Our target is a DUF2147 domain-containing protein from Bacteroidota, with this sequence: MKAVSILVLLLATFTLQAQDIFGKWKTIDDNTGKPRSVVEIYEKDGKAYGKILKLFREPGEDPDPICDECTDYRKNQRVIGMTIITDMVRDGDEWEDGEILDPENGKVYDCKLWVEDGKLKVRGYVAFFFRTQTWLPYTGE

We start from this 93-residue minibinder: MKEETIRELVKIFSGMSSEEIRRTILDAAETGSFLGFEKFDESYSEEDIDDLVEIIEDLLESSSTEDEEKLEEAFREFRARIKAFLRKVEARQ

In silico complex, binder last:
């Protein structure tokens, strides 16, 4: 009884550790407030990455677009399945020193990520200016 | 900050007076657009603009060299000052 109770408590405490950036997130269009994509953030070799799993298309939009404006190895590659967040490094409660690509314009920005109130904050930088987006948890299939 | 971005900033601001640098930063902040990046979160105070002008002027002076080691040092210093600047601005969010 006593040994089993201690093990259960340790497992419970382990599963209650602080939320982190990993998982599936709905990206939100800054202009319309509507979901645009699902991005999965995952860890590989101690760094974080983000891959587009799905796009939410409006009527008339290309259902399977490519990044024709990209200027790197992603040029003319399918947006669905593309890794758009790369090389993020943990610094306390935040992940920084990595990059995010906007596949609609092909531009790459310095990036910072953190979780606030169960939502993912995504901050992109150019020089000394920045813009922050809020992505929502995605629980769909 | 990528080295290519710093080189582009040097190219943009090179030859400008302090007032021209200030006006360029203010115009970008007010229009919400700089180097194809749009819709900035932050609205800079007068003190913030003063700080940026000084940081950029110091970059322009220190990067005016053919010595690659000094150039690398100038970029390192610029990155550090911009990082400190951004932390200060972000803390007010």
């Amino acid at each position: 009884m006593k040994a089993v109770s201690i093990l259960v408590l340790l497992l419970a405490t382990f599963t209650l550790q602080a939320q982190d950036i990993f998982g599936k997130w709905k990206t939100i269009d800054d202009n319309t407030g509507k979901p645009r994509s699902v991005v999965e953030i995952y860890e590989k070799d101690g760094k974080a990455y983000g891959k587009i799993l799905k796009l939410f298309r409006e009527p008339g939009e290309d259902p399977d677009p490519i990044c024709d404006e990209c200027t790197d190895y992603r040029k003319n590659q399918r947006v669905i399945g593309m890794t758009i967040i790369t090389d993020m490094v943990r610094d306390g409660d935040e992940w920084e020193d990595g990059e995010i690509l906007d596949p609609e314009n092909g531009k790459v920005y310095d990036c910072k990520l953190w979780v606030e109130d169960g939502k993912l904050k995504v901050r992109g930088y150019v020089a000394f200016f920045f813009r922050t987006q809020t992505w929502l948890p995605y629980t769909g299939e | 900050m990528k080295e290519e971005t710093i080189r582009e900033l040097v190219k943009i601001f090179s030859g400008m007076s302090s007032e021209e640098i200030r006006r360029t930063i203010l115009d970008a902040a007010e229009t919400g657009s700089f180097l194809g990046f749009e819709k900035f979160d932050e609205s800079y105070s007068e003190e913030d603009i003063d700080d940026l002008v000084e940081i950029i002027e110091d970059l322009l002076e220190s990067s005016s060299t053919e010595d690659e080691e000094k150039l690398e040092e100038a970029f390192r210093e610029f990155r550090a000052r911009i990082k400190a600047f951004l932390r200060k601005v972000e803390a007010r969010q």

Every structure and binding outcome here is a computed prediction, and none comes from an experiment.

Incorporating F34A into the starting binder, our baseline, is predicted to reduce affinity sharply. Phe34 sits in a binder loop and rests against the target's Phe128 and Phe129. Alanine keeps no lasting contact, and the binder's nearby Phe37 also lets go of target Tyr125 and Phe129. The ring therefore seems both to cover hydrophobic surface and to support its own loop. We keep Phe34.

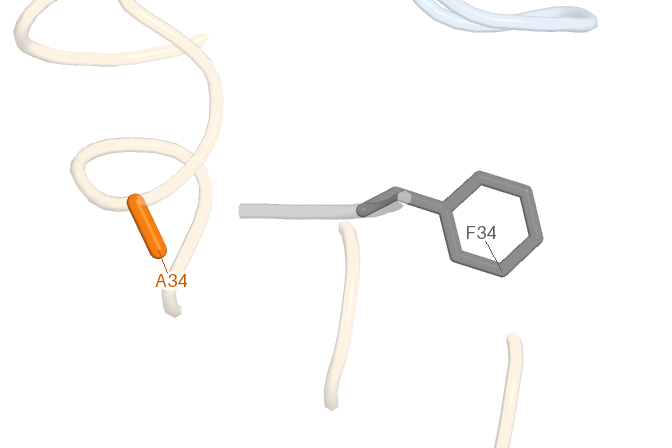
F34A, with the old binder laid onto the new pose, the old side chain gray and the new one orange; target residues, blue in other close-ups, are too distant to be drawn. Only one of the repeated predictions is pictured each time, with dashes for its possible hydrogen bonds; only those that persist from model to model count as bonds in the text.

Where F34L/L35I is made, the binder's predicted affinity falls steeply. In this loop, Ile35 still lies against target Val126, but Leu34 only grazes target Phe128 and Phe129, and binder Phe37 loses the same partners as before. That resemblance suggests leucine is a poor substitute for a flat ring, though we can't separate the two replacements. Neither is kept.

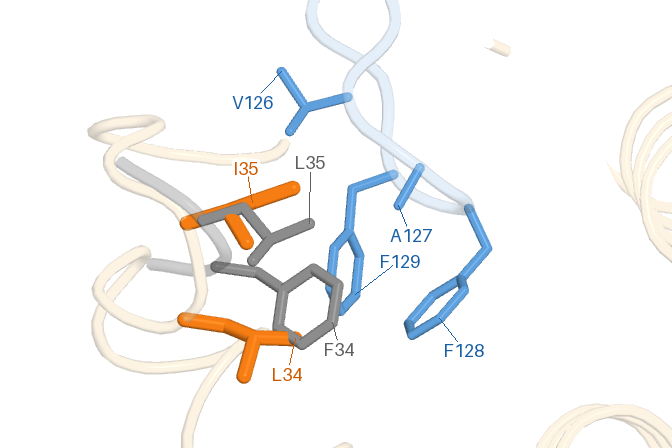
F34L/L35I beside target Val126, Ala127, Phe128 and Phe129.

Now take F34N: computed binding goes down a long way. The small, polar asparagine finds no stable partner on the target, and binder Phe37 comes away from target Tyr125, Val126 and Phe129. An amide presumably offers this greasy patch little, so the baseline stands.

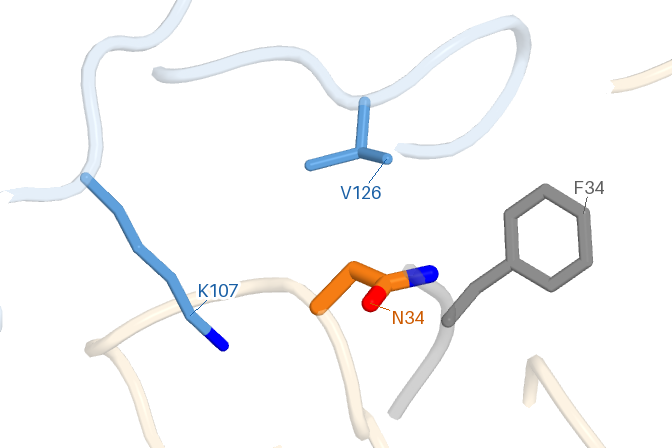
F34N with target Lys107 and Val126, the old binder laid onto the new pose.

Incorporating L52Y, in the binder's third helix, is expected to cost a great deal of affinity. Leu52 touches target Phe128, while tyrosine reaches Ala127 as well, and the binder settles in a different position. Its Leu35 gains backbone hydrogen bonds to target Asp102 and Gln133, but its Met1 and Lys2 lose their holds on target Asp110, Ala127 and Glu99. The larger side chain probably can't fit without moving the binder, and we keep leucine.

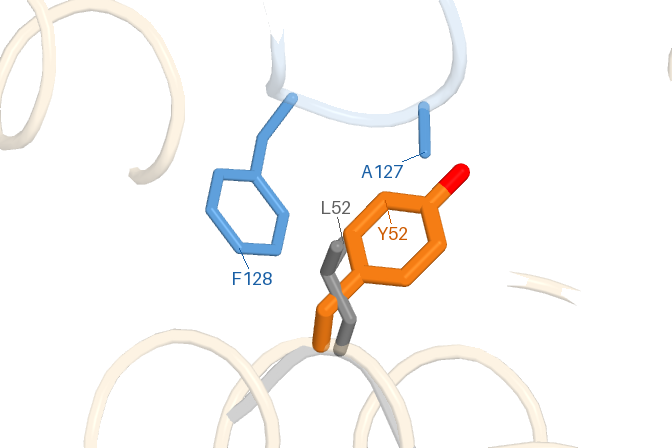
L52Y with target Ala127 and Phe128, the old binder laid onto the new pose.

With L35I/I56E in place, modelled affinity drops heavily. In the baseline, the binder's loop residue Leu35 meets target Val126, and its third-helix Ile56 meets target Phe128. This design can't be placed reliably on the target, so there are no new contacts to read. Burying a glutamate's charge against a phenyl ring is a plausible cause, but it isn't tested alone. We drop the pair.

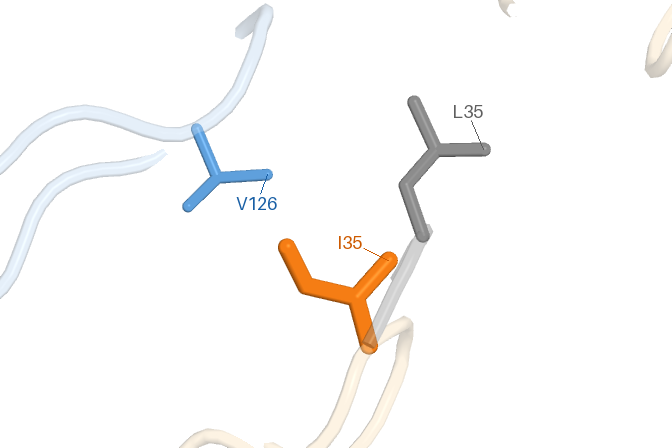
The L35I replacement next to target Val126.

For E38Q/I82L, predicted binding goes down markedly. The binder's loop residue Glu38 makes a backbone hydrogen bond to target Arg131, whereas Gln38 only brushes that residue and target Asn31. In the binder's fourth helix, Leu82 still touches target Phe128, but the whole binder shifts, and its Met1 loses the bond to target Asp110. Leucine branches differently from isoleucine, which might matter in a snug site. The baseline is unchanged.

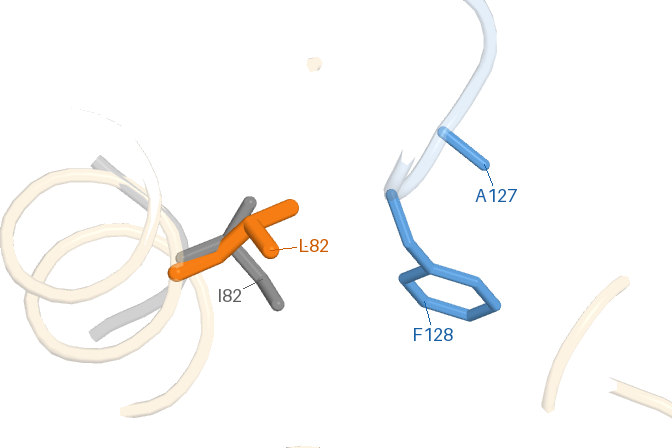
The I82L replacement beside target Ala127 and Phe128.

Incorporating F37K/E42P, both in the binder's long loop, is predicted to reduce affinity. Phe37 spreads across the target's Tyr109, Tyr125, Val126, Phe129, Phe130 and Arg131. Of those, lysine retains only Tyr109 and Val126, adding target Lys107. Pro42 gives up the glutamate's contact with target Phe130. Thinner packing could explain the loss, as could proline's constraint on the backbone, and we take neither forward.

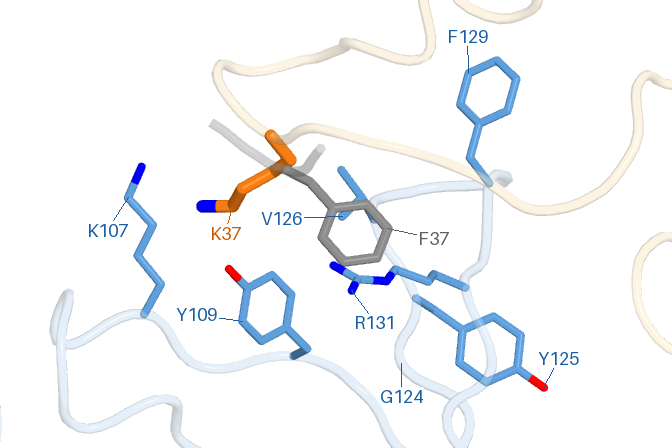
F37K among target Lys107, Tyr109, Tyr125, Val126, Phe129 and Arg131.

Where E38Q is made alone, computed affinity is essentially preserved. Glutamine keeps the hydrogen bond to target Arg131, which makes sense for a bond made through the backbone, although binder Lys2 loses its salt bridge to target Glu99. This points to I82L, alone or in combination, as the likely trouble in E38Q/I82L. With nothing gained, we stay with Glu38.

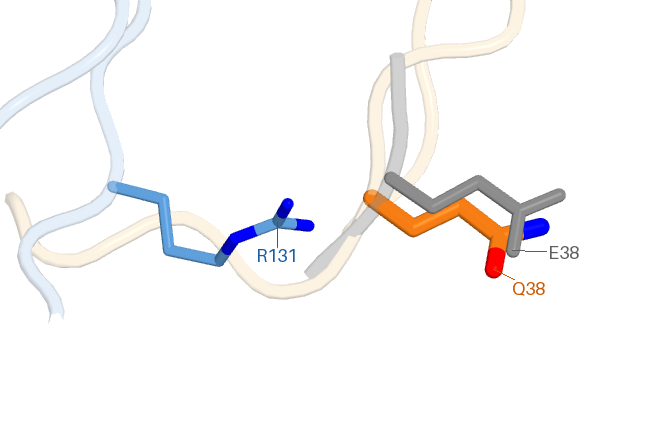
E38Q next to target Arg131.

Consider L86N, in the binder's fourth helix: predicted binding goes up. Leu86 lies against target Tyr125, Phe128 and Phe130. Asparagine keeps the Tyr125 contact and adds a hydrogen bond to the backbone of target Ala127. Elsewhere, binder Phe37 gains target Gly124 and binder Ile82 gains target Ala127, while the binder's first helix loses some packing. Even a hydrophobic stretch has polar backbone groups, and satisfying one appears to be worth more here than the lost contacts. This design becomes the baseline.

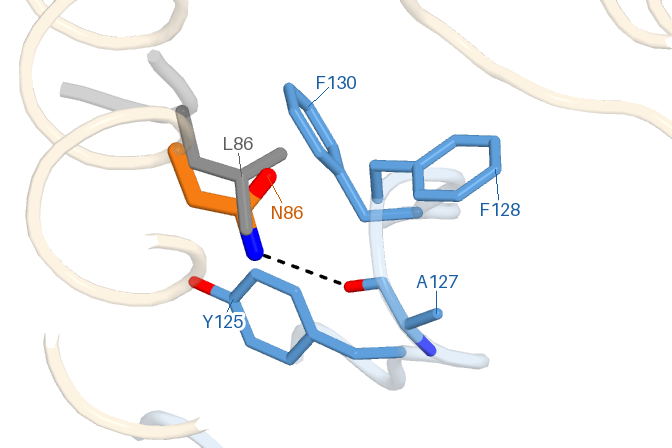
L86N with target Tyr125, Ala127, Phe128 and Phe130.

Incorporating A28V/D41S into that new baseline is expected to weaken binding greatly. In the binder's second helix, Val28 touches target Phe129 as alanine does. The loop changes more: binder Asp41 pairs backbone to backbone with target Phe130, lies along Arg131 and hydrogen-bonds to Thr132 on the same strand, and serine holds none of this. The binder also shifts. Aspartate may anchor the loop, or valine's bulk may push the binder aside. We keep neither replacement.

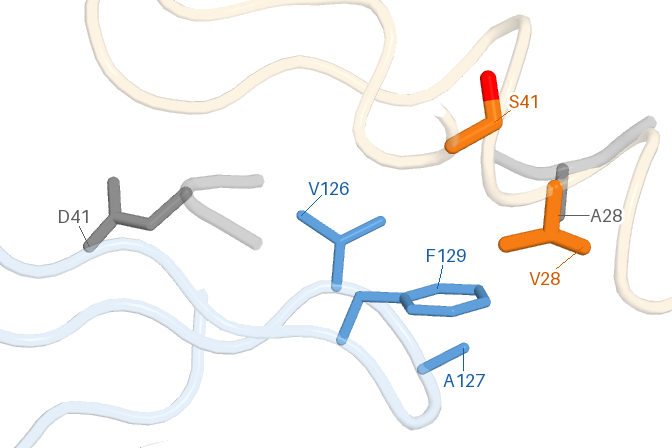
A28V/D41S with target Val126, Ala127 and Phe129, the old binder laid onto the new pose.

Where E66D is made, predicted affinity holds about level. This binder loop position has no lasting contact with the target before or after, and the replacement shortens the side chain while keeping its charge. Binder Gln93 picks up target Phe130 without evident benefit, so Glu66 stays.

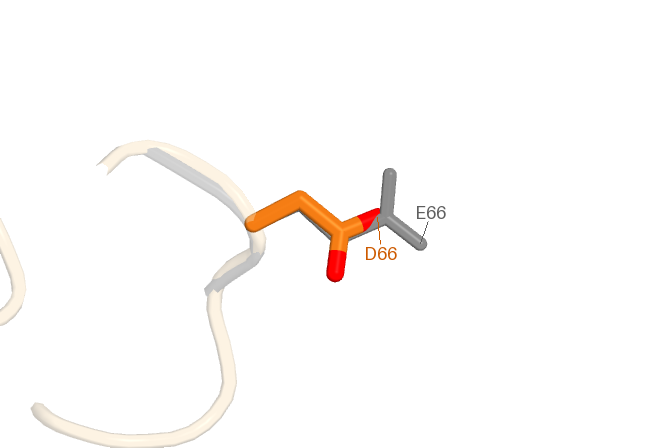
E66D, with no target residue near enough to be drawn.

Turning to M1H/F34L, modelled binding goes down substantially. Binder Met1 makes a backbone hydrogen bond to target Asp110 and touches target Ala127; histidine instead bonds to the target's Glu99 and leans on its Val108. Binder Leu34 keeps target Phe129 but loses Phe128. The histidine may contribute, yet every design that removes the ring at position 34 has fared much worse. We set this one aside too.

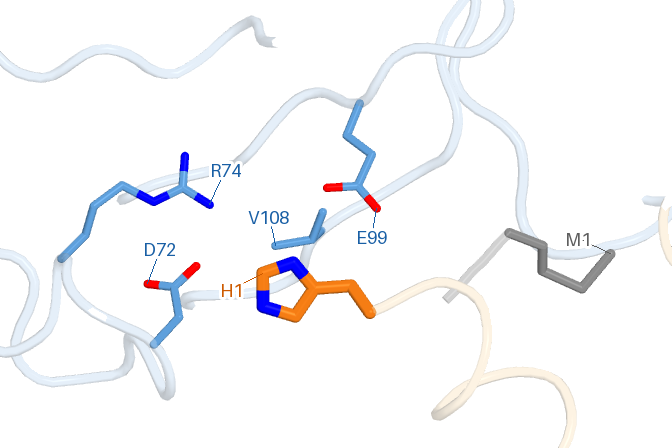
M1H with target Asp72, Arg74, Glu99 and Val108, the old binder laid onto the new pose.

Incorporating K39G is predicted to leave affinity about where it is. Lys39, in the binder's long loop, hydrogen-bonds to target Asn31, while glycine merely skims target Arg131. That bond apparently adds little, perhaps because water can satisfy both partners just as well. The baseline retains its lysine.

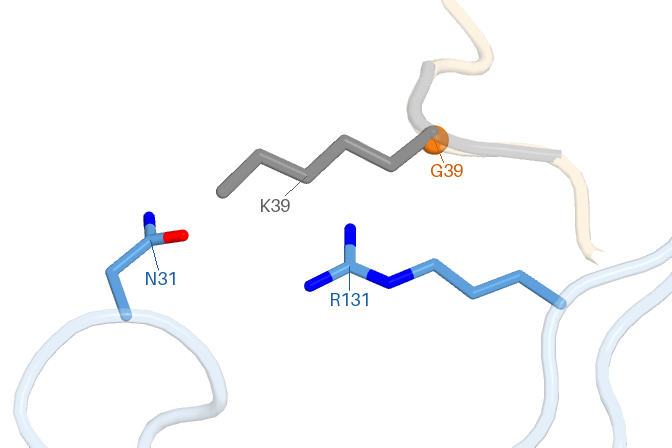
K39G beside target Asn31 and Arg131.

Where K39N/V89A is made, expected affinity declines. Binder Asn39 also gives up the bond to target Asn31 and hardly reaches target Arg131. In the binder's fourth helix, trimming Val89 to alanine removes its contact with target Phe130. Since glycine is tolerated at position 39, the lost hydrophobic cover is the likelier cause, though asparagine could carry its own cost. We discard both.

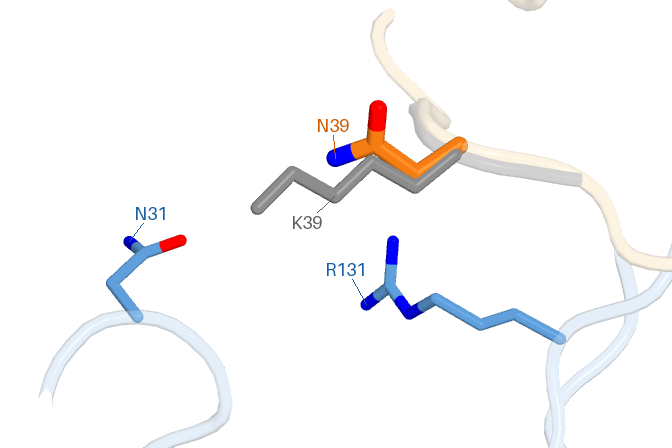
The K39N replacement beside target Asn31 and Arg131.

As for L9E/L52V, computed binding goes down severely. Leu9, in the binder's first helix, has only a glancing contact with target Ala127, and binder Leu52 sits against target Phe128. No trustworthy arrangement of the new complex emerges, so contacts can't tell us why. A charge at position 9 might disturb the binder's own packing, and valine might fall short of the target's ring. Both leucines stay.

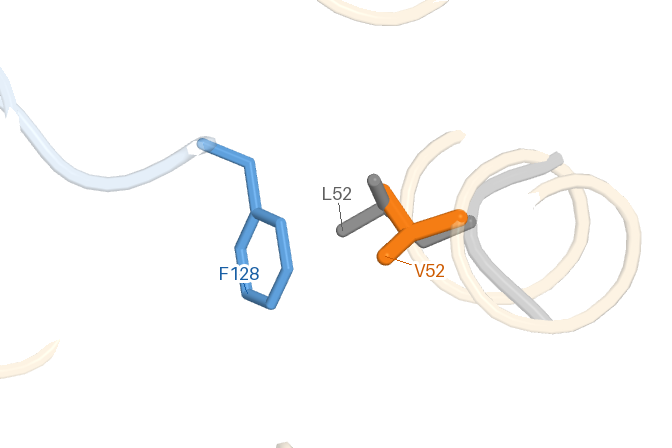
L52V with target Phe128, the variant laid onto the baseline's pose.

Incorporating D41E/L52Y is predicted to cut affinity drastically. Binder Asp41 normally holds the target strand from Phe130 to Thr132, with binder Leu52 against target Phe128, but here the binder's placement is too uncertain to interpret. L52Y was already very damaging alone in the starting binder, so we can't say whether the longer acid at position 41 adds to the harm. The baseline carries on.

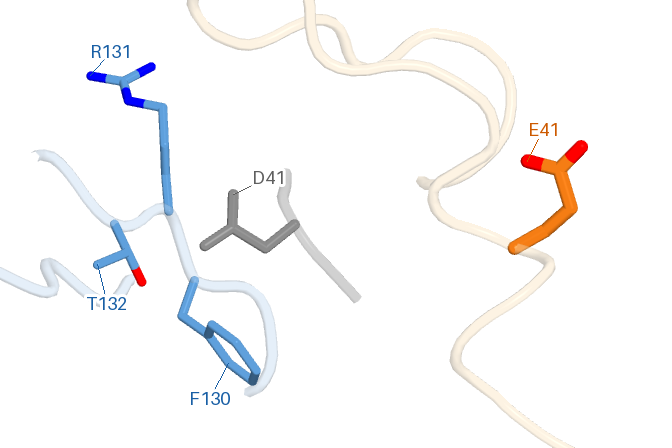
D41E with target Phe130, Arg131 and Thr132, the variant laid onto the baseline's pose.

Where I82L/K83R is made, in the fourth helix, the binder's modelled affinity plunges. In the baseline, Ile82 touches target Ala127 and Phe128, and Lys83 forms salt bridges with target Glu96 and Asp97. Both replacements look conservative, yet the design has no dependable docked position. I82L has now appeared in two large losses, which suggests that shape matters at position 82, without clearing the arginine. Neither is adopted.

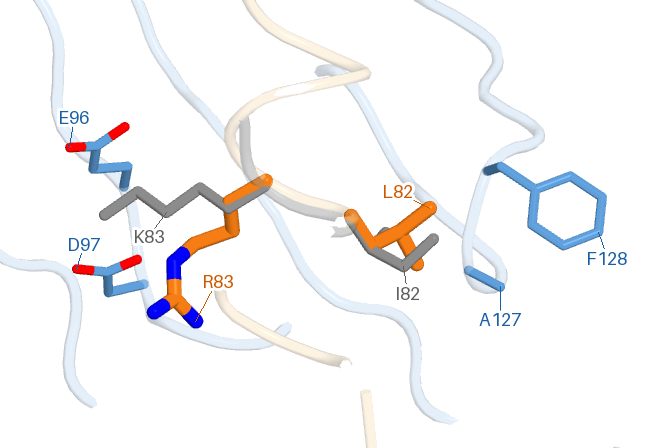
I82L/K83R with target Glu96, Asp97, Ala127 and Phe128, the variant laid onto the baseline's pose.

Now consider K2R/E42V: predicted binding goes up. Near the binder's amino terminus, Arg2 keeps lysine's contact with target Val108 and adds a salt bridge to target Glu99, despite approaching the like charge of target Arg74. In the binder's long loop, Val42 loses glutamate's hydrogen bond to the backbone of target Phe130 but still lies against that residue and Phe129. Binder Phe40 gains packing on target Phe130 as binder Asp41 loses some. The salt bridge, a nonpolar neighbor for those rings, or both could be responsible. The pair enters the baseline.

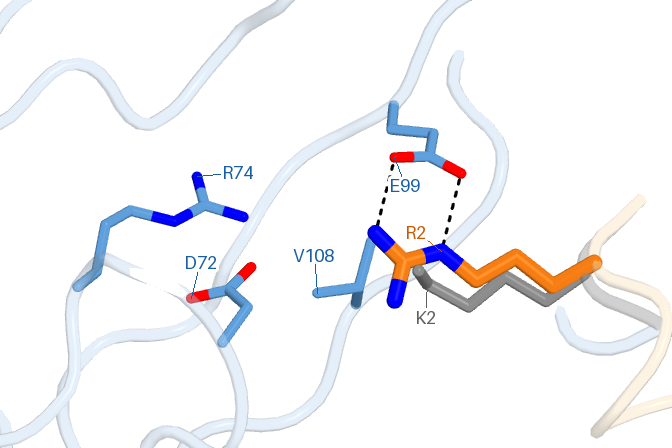
The K2R replacement among target Asp72, Arg74, Glu99 and Val108.

Incorporating A29V, in the binder's second helix, is not expected to alter affinity appreciably. Alanine and valine both make only faint contact with target Phe129, so the added bulk seems to find nothing useful to cover. We keep Ala29.

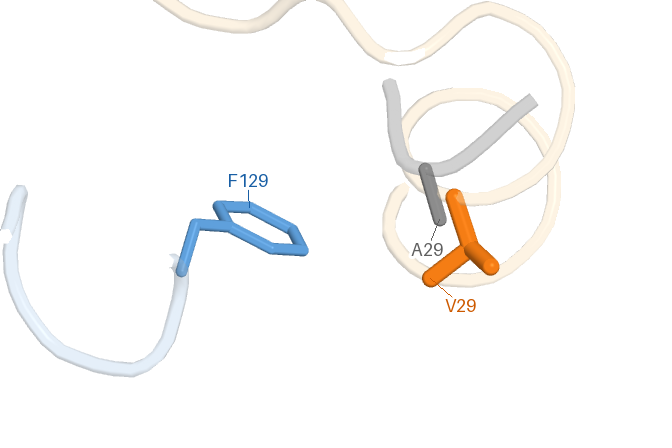
A29V next to target Phe129.

The best design overall carries K2R/E42V/L86N. Its interface is modelled with confidence, and it is predicted to bind far better than the starting binder. Here is its sequence: MREETIRELVKIFSGMSSEEIRRTILDAAETGSFLGFEKFDVSYSEEDIDDLVEIIEDLLESSSTEDEEKLEEAFREFRARIKAFNRKVEARQ

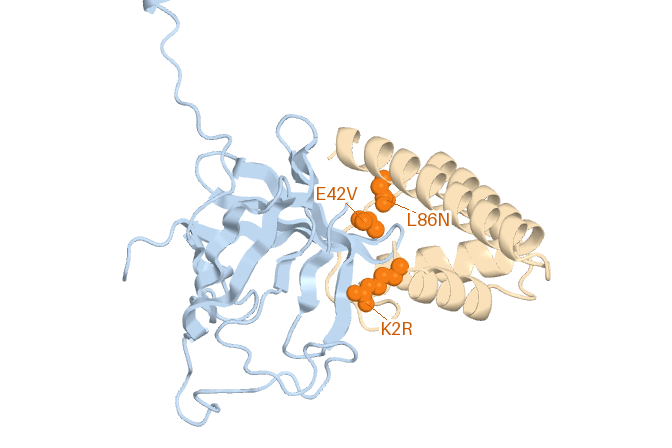
The whole final complex, with the target pale blue, the binder pale orange and the side chains changed by K2R/E42V/L86N as orange spheres.

So what does this target want from a binder? The predictions favor a closely fitted hydrophobic wrap around its stretch from Tyr125 to Phe130. In the binder's long loop, that means phenylalanine at 34 and probably at 37, alongside Leu35, Phe40 and Tyr44. Around target Phe128, they favor keeping the binder's aliphatic Leu52, Ile56 and Ile82, and against target Phe130, its Val89. The evidence is firmest at positions 34 and 52, which were changed on their own.

Around that wrap, the predictions favor well-placed polar groups: asparagine at binder position 86 to bond with the backbone of target Ala127, and aspartate retained at 41, where the binder pairs with the target's strand. Arginine at binder position 2, reaching target Glu99, and valine at 42 are favored as a pair. Binder positions 29, 38, 39 and 66 each tolerate the one replacement tested there alone.

What the predictions advise against is removing the binder's aromatic rings, crowding position 52 with tyrosine and, judging from paired replacements, putting charge at 9 or 56 or shrinking 41 or 89. Next to target Phe128, even exchanging the binder's Ile82 for leucine appears to be too large a change of shape.